User: How can a small helical protein cover a surface where greasy side chains lie among charged ones? The target is 2-C-methyl-D-erythritol 2,4-cyclodiphosphate synthase from Babesia, and the design is a 93-residue minibinder.

Target sequence: MTAAILSHIIAILVVYNSNRAYLGVNCFRLSPGPGNGSAYAHHSRVLYSASEDTRTACRHRVGLGYDLHRLVGPGNGGKIFKLGGVFVENSNVFVLGHSDGDAVLHAVADAVLGAVGRGDIGEHFSDLDSTHEDLDSRAILEFALAEASRLGYRPCSVDLNIILQRPRLGRELKRRICESVGSLLGSGVCVNVKAKTNEGLDALGRGEAIACQSVALLEHV

Starting binder: MSESEKELLKIEEIFLELLEDFEEEEDEERKETIESLLFFVIYIIEVSGMNPGQLKKLYKLLEEFKNEFKGSSDPRRWRKKFIKFVSEVSKIR

The two are predicted to dock like this:
């Protein structure tokens, strides 16, 4: 019963989404069949097909993500330091920003959106600062995954660079980040985390910021 | 009928109402917002599994969104409501 009701809701949205797919490019429902419409319907299908070919032909899609946050010391208004949903204990480092500032989850979300051609985090969450919401970075990632799922894709592999001068990320913390990110992405997703410094150069090397780069490979389901 | 099934039927009803509002909506950004929100809710229900209490909270959030969406044409206001909705749904889990 519960599964049947949920399947009914999903079926409604699938039918709705199928009708929607033609509204942004052409008026499929308003383009009559072969008559007038043989030429117009043919042009609409050709135009739609041309705009859709690379997306429907790709069994896999790749996305690139990047995020940067300013770091501050204790008592300077920063938030507790998290990476991939894992607290970085005893760091004496705090993140400035309006979200919870998880550069790892943001970079992964950014990569997932990029892979499915849904833009970037800013395009979807542009008013976050004006809302004064302390938005959980998990929610941003879950939104990106929902957009991917809507288009028929799921993540299968994620590789991460975490660029952080101090504190150094130990083997155990990297393992916890891999496990945490993997659990958020779903079963069977390969996650790899690499810790880098910036060799003491620039704001990253001075410990004034953290950056994260992500590559995400998605597969069609 | 279980408590979960009762709550899911209520969520189905408000989905249909939002889809009607969507079909009548002429602004493409507002239409896209409704669509993304509905697929986000389905995704969260599927991946997390919700008990009846969580489904009740989800219904309330959907109802609040529908009322605000219906009452405002200001793009900045309903974009803020969308961000708040995503935040609140994620907290239910």

Advisor: Burying such a surface shields hydrophobic groups but also strips water from charges. Here the target presents I9, I10, L13, F125 and F143 alongside R20, R118, R150, E142 and E147. Every structure and binding effect discussed here is computed, not measured. Each trial changes the baseline, meaning the best binder so far.

User: The first trial is F15L/F82R/S87N. Binder F15 rests on target I9 and L13, F82 rests on target F143, and S87 grazes target E133 and L135. Is binding lost?

Advisor: Yes, predicted binding declines sharply. The binder shifts, and L15 keeps target I9 but not L13. R82 still meets target F143, while N87 hydrogen-bonds to the target backbone at D134 and D136. Reduced hydrophobic cover may contribute, but the changes are not separated.

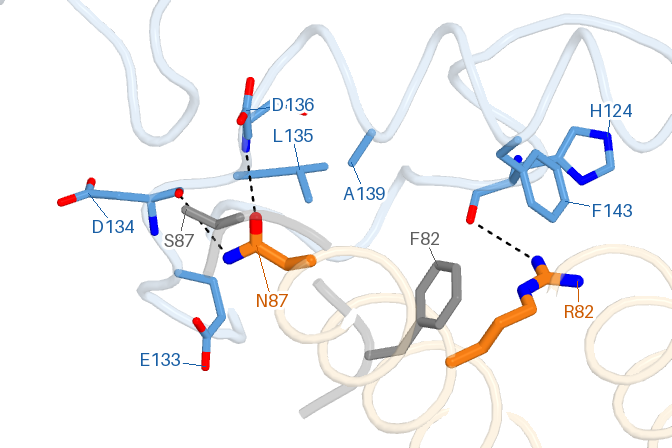
S87N and F82R near target D134, D136 and F143, with old side chains gray, new ones orange and target residues blue. Dashes in these pictures mark polar contacts in a single prediction; the discussion ignores those that don't recur across predictions.

User: Binder E5 touches target M1, T2 and I5 and hydrogen-bonds to the T2 backbone. Is E5Q a stronger binder than the baseline?

Advisor: No, it is predicted to be equivalent, so E5 stays. Q5 touches the same residues without the hydrogen bond, suggesting that neither that bond nor the charge matters much.

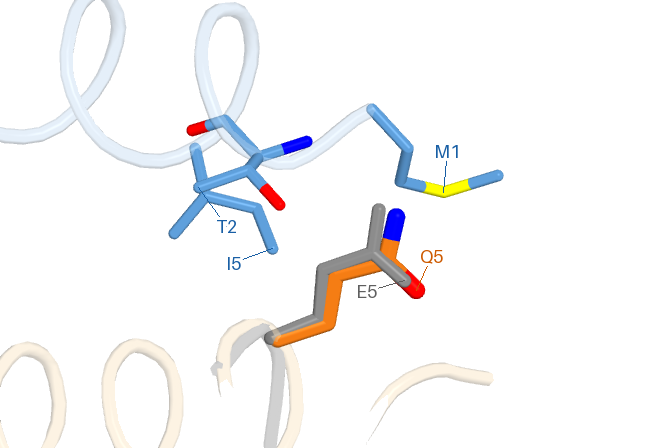
E5Q beside target M1, T2 and I5, with the old binder laid onto the new pose.

User: I42, in binder helix 2, nestles against target I9, I10 and L13. Is I42Q an improvement?

Advisor: No, it is a large predicted step backward, and the complex cannot be modelled with confidence. A polar amide probably gives up water among these hydrocarbon side chains without finding a replacement hydrogen-bond partner.

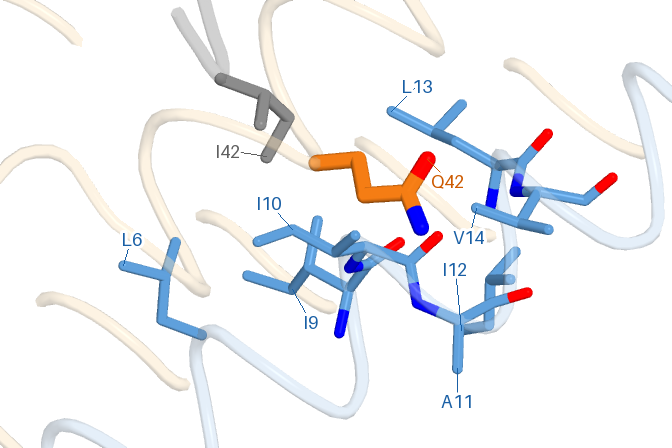
I42Q laid onto the earlier pose, near target I9, I10 and L13.

User: Binder E46 lies against target I10. Say whether E46W raises binding.

Advisor: It doesn't; it lowers predicted binding. W46 still touches target I10, but binder E28 and E32 lose salt bridges to target R20, and E32 also loses target R150. The bulky ring may disturb how helix 2 sits.

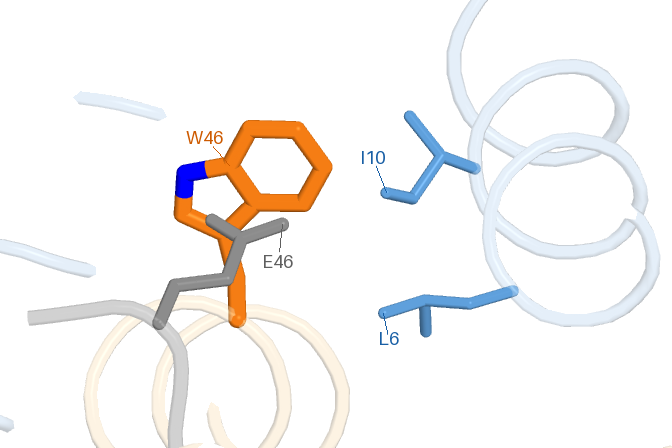
E46W beside target L6 and I10.

User: Binder E35 touches target Y16 and forms salt bridges with target R20 and R150. How does E35I stack up against the baseline?

Advisor: Far behind it in the predictions, with no reliable placement on the target. Isoleucine cannot pair with arginine, so the likely cost is leaving those positive charges without this acidic partner.

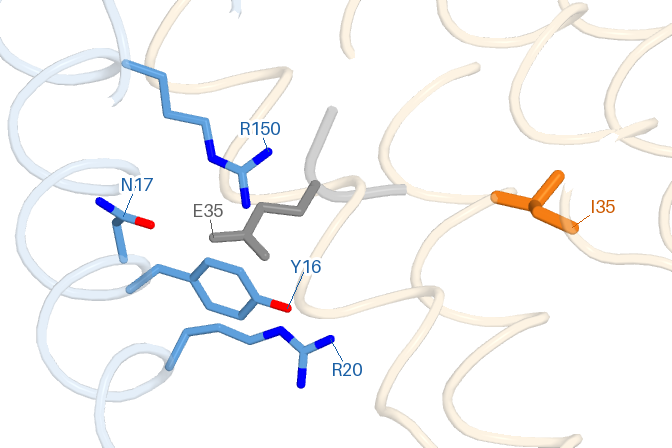
E35I laid onto the earlier pose, near target Y16, R20 and R150.

User: Next is F15Y/E32M/S90Y. Binder F15 covers target I9 and L13, E32 pairs with target R20, R118 and R150, and S90 touches target A139. Is binding lost?

Advisor: Yes, computed binding falls steeply and the binder moves. Y15 has no stable contact, and M32 trades the salt bridges for contact with target H124. Y90 spreads across target D136, R138, A139 and E142, hydrogen-bonding to R138. Those gains apparently cannot offset the losses, though no single change can be blamed.

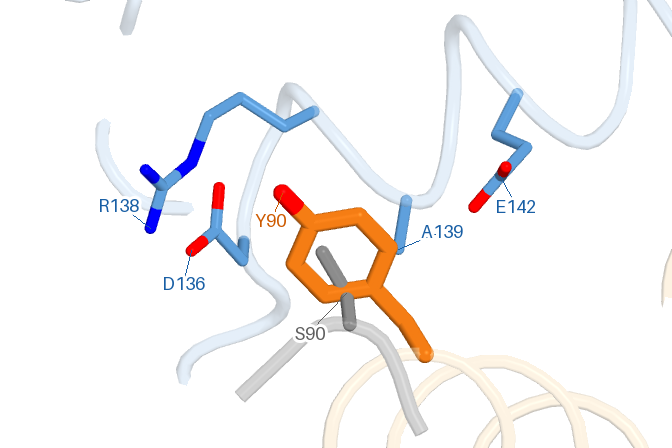
S90Y among target D136, R138, A139 and E142.

User: Besides pairing with those arginines, binder E32 sits near the like charge of target E147. Is E32D a stronger binder?

Advisor: Yes, it is predicted to be stronger and becomes the baseline. D32 retains only the bridge to target R118 but is no longer close to target E147. Binder S36 gains a hydrogen bond to target R118, and binder L19 reaches target L13. The shorter acid may ease repulsion and let its neighbours settle.

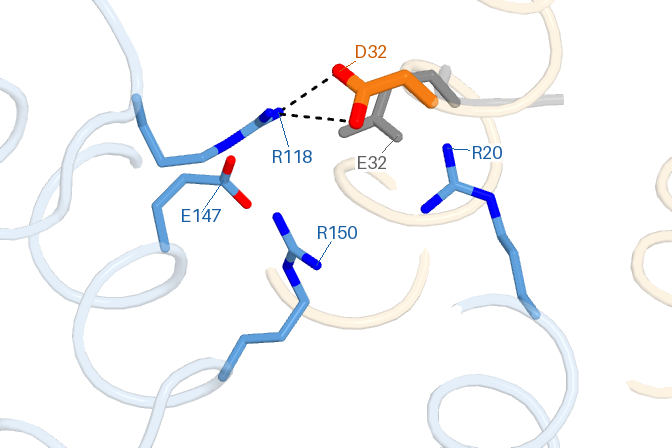
E32D among target R20, R118, E147 and R150.

User: In this baseline, binder E35 touches target N17 and still pairs with target R20 and R150. Is E35I an improvement here?

Advisor: No, it is again a large predicted step backward, without a trustworthy bound structure. The same result in both backgrounds supports a need for the acid at this position.

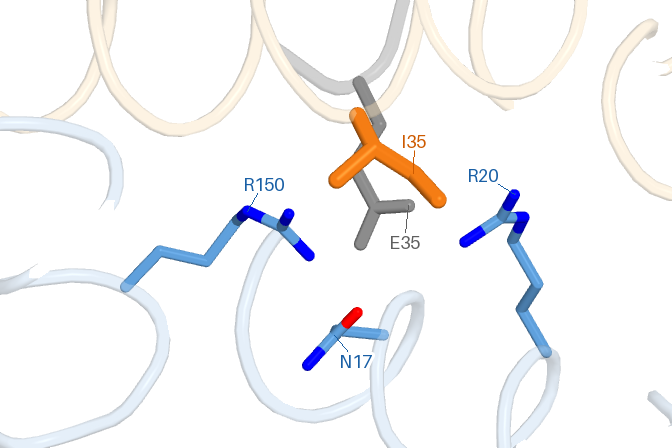
E35I laid onto the preceding baseline's pose, near target N17, R20 and R150.

User: Binder S36 hydrogen-bonds to target R118 and E147 and touches target F143. Say whether S36E raises binding.

Advisor: It doesn't; predicted binding drops greatly. E36 forms a salt bridge with target R118, but binder D32 loses its own, and the new acid lies near target E147. It probably adds repulsion while merely taking over a neighbour's partner.

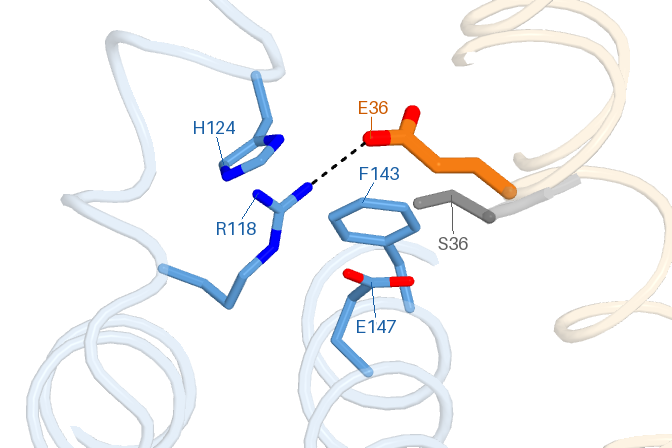
S36E near target R118, F143 and E147.

User: Consider S36M/I45Y/I83K. Binder S36 has those same contacts, I45 touches target L6, and I83 sits among target F125, D127, L128 and T131. How does this variant stack up?

Advisor: Far behind the baseline on modelled binding. M36 touches target F143 and E147 without serine's hydrogen bonds, Y45 stays on target L6, and K83 retains only target F125. Lost packing at binder position 83 is one plausible cause, but this trial does not isolate it.

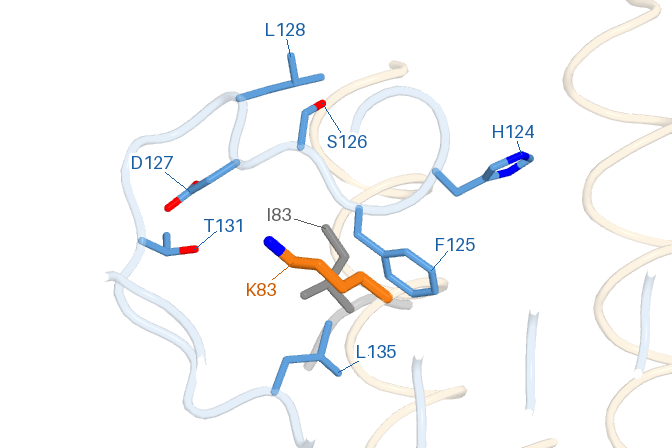
I83K near target F125, D127, L128 and T131.

User: Binder E23 only brushes target Y16. Is binding lost with E23A?

Advisor: No, predicted binding is preserved, and the baseline stays as it is. A23 brushes target Y16 just as lightly, so this peripheral glutamate seems to contribute little.

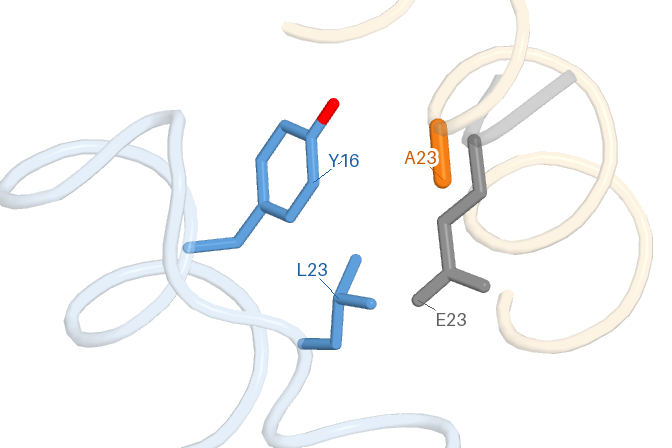
E23A near target Y16 and L23.

User: Now take V47T/F82R/F85Y. Binder V47 and F85 have no consistent target contact, while F82 leans on target F143. Is this variant a stronger binder?

Advisor: Yes, it is predicted to be stronger, and all three changes join E32D in the baseline. R82 keeps target F143 and hydrogen-bonds to target H124, while T47 and Y85 still lack stable contacts. Binder K80 gains target D127, although S36 loses its hydrogen bonds. Arginine may suit this spot by combining a hydrocarbon stem with a polar tip. It cannot take sole credit, however, and it also appears in the first trial's much poorer combination.

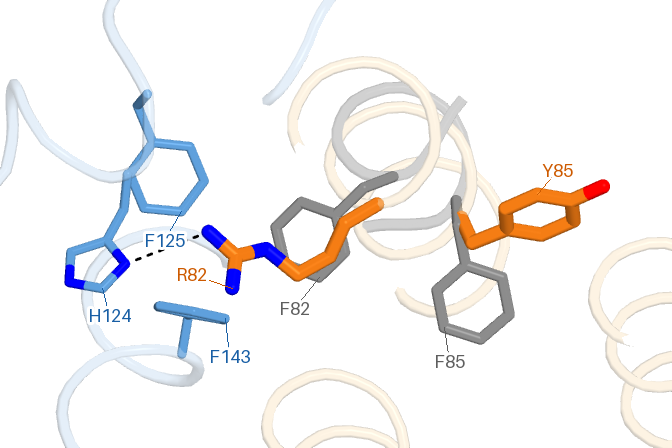
F82R and F85Y with target H124, F125 and F143.

User: In K56A/V86I/S87N, binder K56 has no regular target partner, V86 skims target L135, A139 and F143, and S87 hydrogen-bonds to target E133. Is the variant an improvement?

Advisor: No, it is computed to be on par and is not carried forward. A56 remains without a partner, I86 meets target F125 and F143, and N87 keeps the hydrogen bond while touching target L135. The added contacts bring no evident benefit.

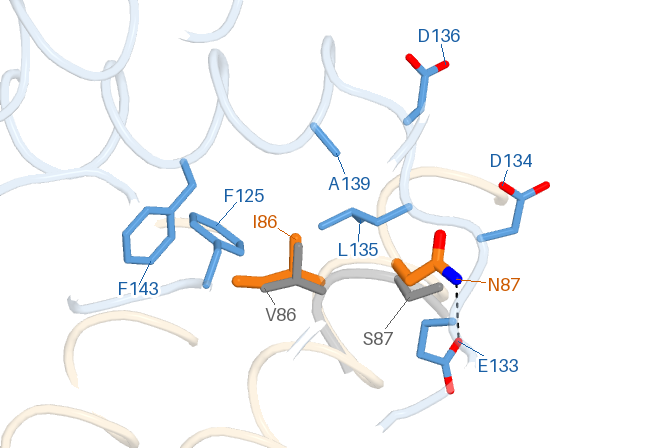
S87N and V86I near target F125, E133, L135 and F143.

User: The binder's terminal R93 forms a salt bridge with target E142 and lies against target R138, despite their like charges. Say whether R93M raises binding.

Advisor: It doesn't; it lowers predicted binding a great deal. M93 makes only glancing contact with target E142. The salt bridge and packing are apparently worth more than relief from the nearby positive charge.

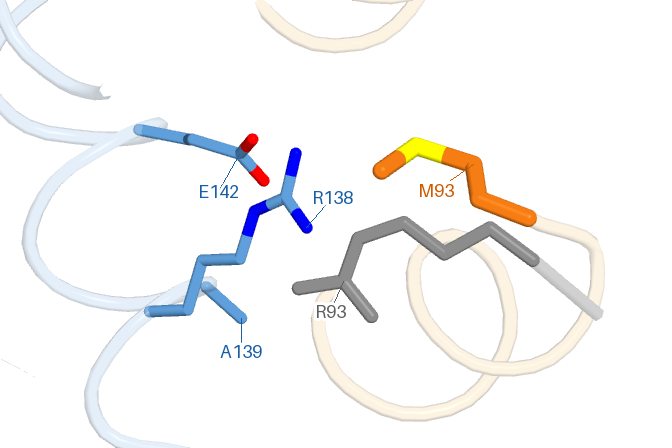
R93M beside target R138, A139 and E142.

User: Binder V86 is only loosely in touch with target L135, A139 and F143. How does V86I alone stack up?

Advisor: Roughly level in predicted binding, so V86 stays. I86 again reaches target F125 and F143, suggesting room for an extra methyl group but little reward. By comparison with the earlier triple change, K56A/S87N also looks about neutral.

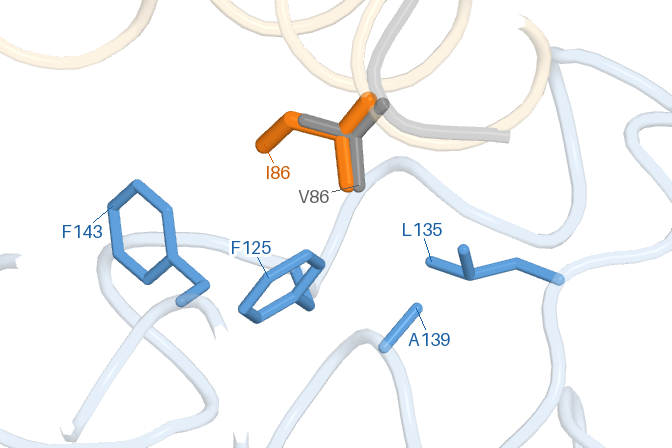
V86I near target F125, L135, A139 and F143.

User: In L16Y/E23Y/F39D, binder L16 touches target I12, E23 grazes target Y16, and F39 lies across target L13, N17 and R150. Is binding lost?

Advisor: Yes, modelled binding declines heavily. Y16 of the binder only skims target F28, while Y23 meets target Y16 and R20. D39 pairs with target R150 but leaves L13 and N17 and approaches the target's negative E147. Losing the aromatic cover may outweigh the new salt bridge, though the other changes could contribute.

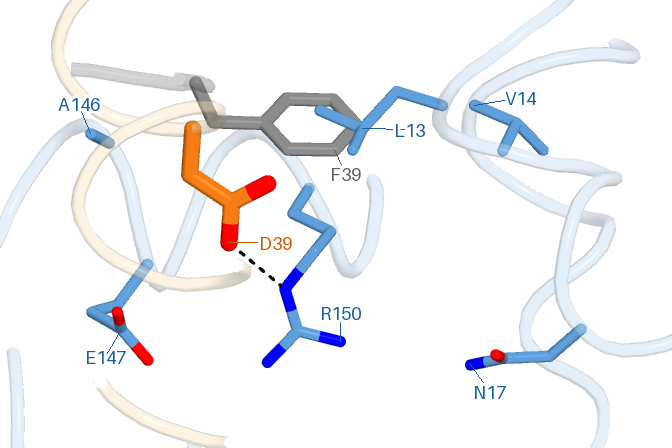
F39D near target L13, N17, E147 and R150.

User: What about L9V/F39Q/K80H? Binder L9 rests on target I5, F39 on target L13, N17 and R150, and K80 on target D127 and T131. Is this variant a stronger binder?

Advisor: No, it is predicted to be much weaker. V9 hardly reaches target I5, and Q39 keeps only target R150. H80 holds lysine's contacts and adds a hydrogen bond to target S130. Both variants with a polar residue at binder position 39 fare badly, which points toward the ring's importance without isolating it.

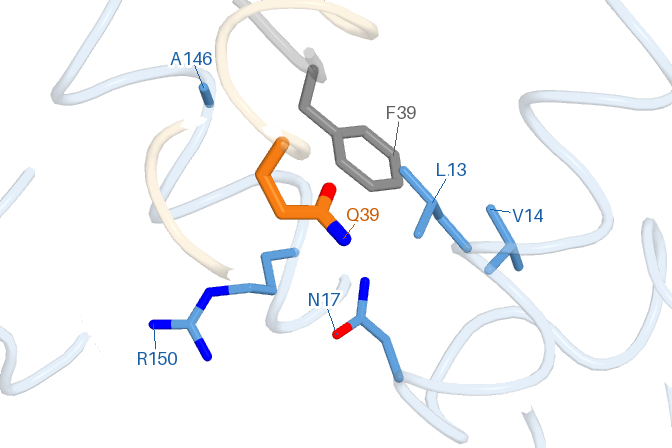
F39Q near target L13, N17 and R150.

User: Which design is best overall?

Advisor: The one carrying E32D/V47T/F82R/F85Y. It is predicted to bind far better than the starting design, and its interface is modelled with confidence.

Final binder: MSESEKELLKIEEIFLELLEDFEEEEDEERKDTIESLLFFVIYIIETSGMNPGQLKKLYKLLEEFKNEFKGSSDPRRWRKKRIKYVSEVSKIR

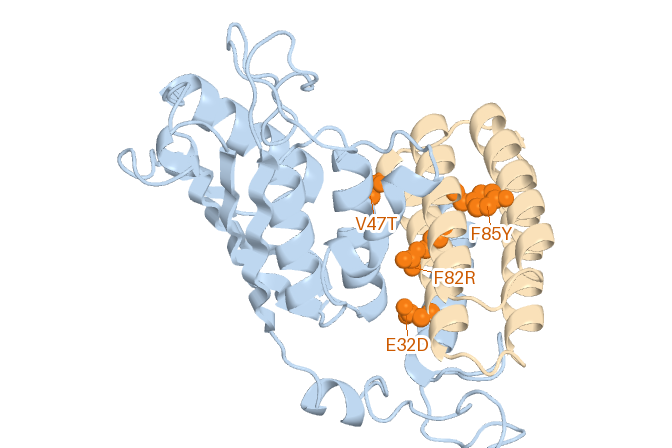
The whole final complex, with the target pale blue, the binder pale orange and side chains that differ from the start as orange spheres.

User: What does this target want from a binder?

Advisor: The predictions favor a hydrophobic face bordered by well-placed charges. Binder F15, F39 and I42 cover the patch around target I9, I10 and L13, while binder I83 covers target F125 and L128. The case for a nonpolar side chain is most direct at I42, since the others change only in combinations.

Among the binder's polar positions, they favor glutamate at 35 for target R150, the shorter aspartate at 32 for target R118, a small serine at 36, and arginine at 93 for target E142. Arginine at 82, reaching target H124 and F143, is favored in the company of binder T47 and Y85.

They disfavor polar groups in the hydrophobic patch, removing the charges at binder positions 35 and 93, adding another acid beside target E147, and placing tryptophan at binder position 46. The single changes tried at binder positions 5, 23 and 86 make little predicted difference, even where they add contacts.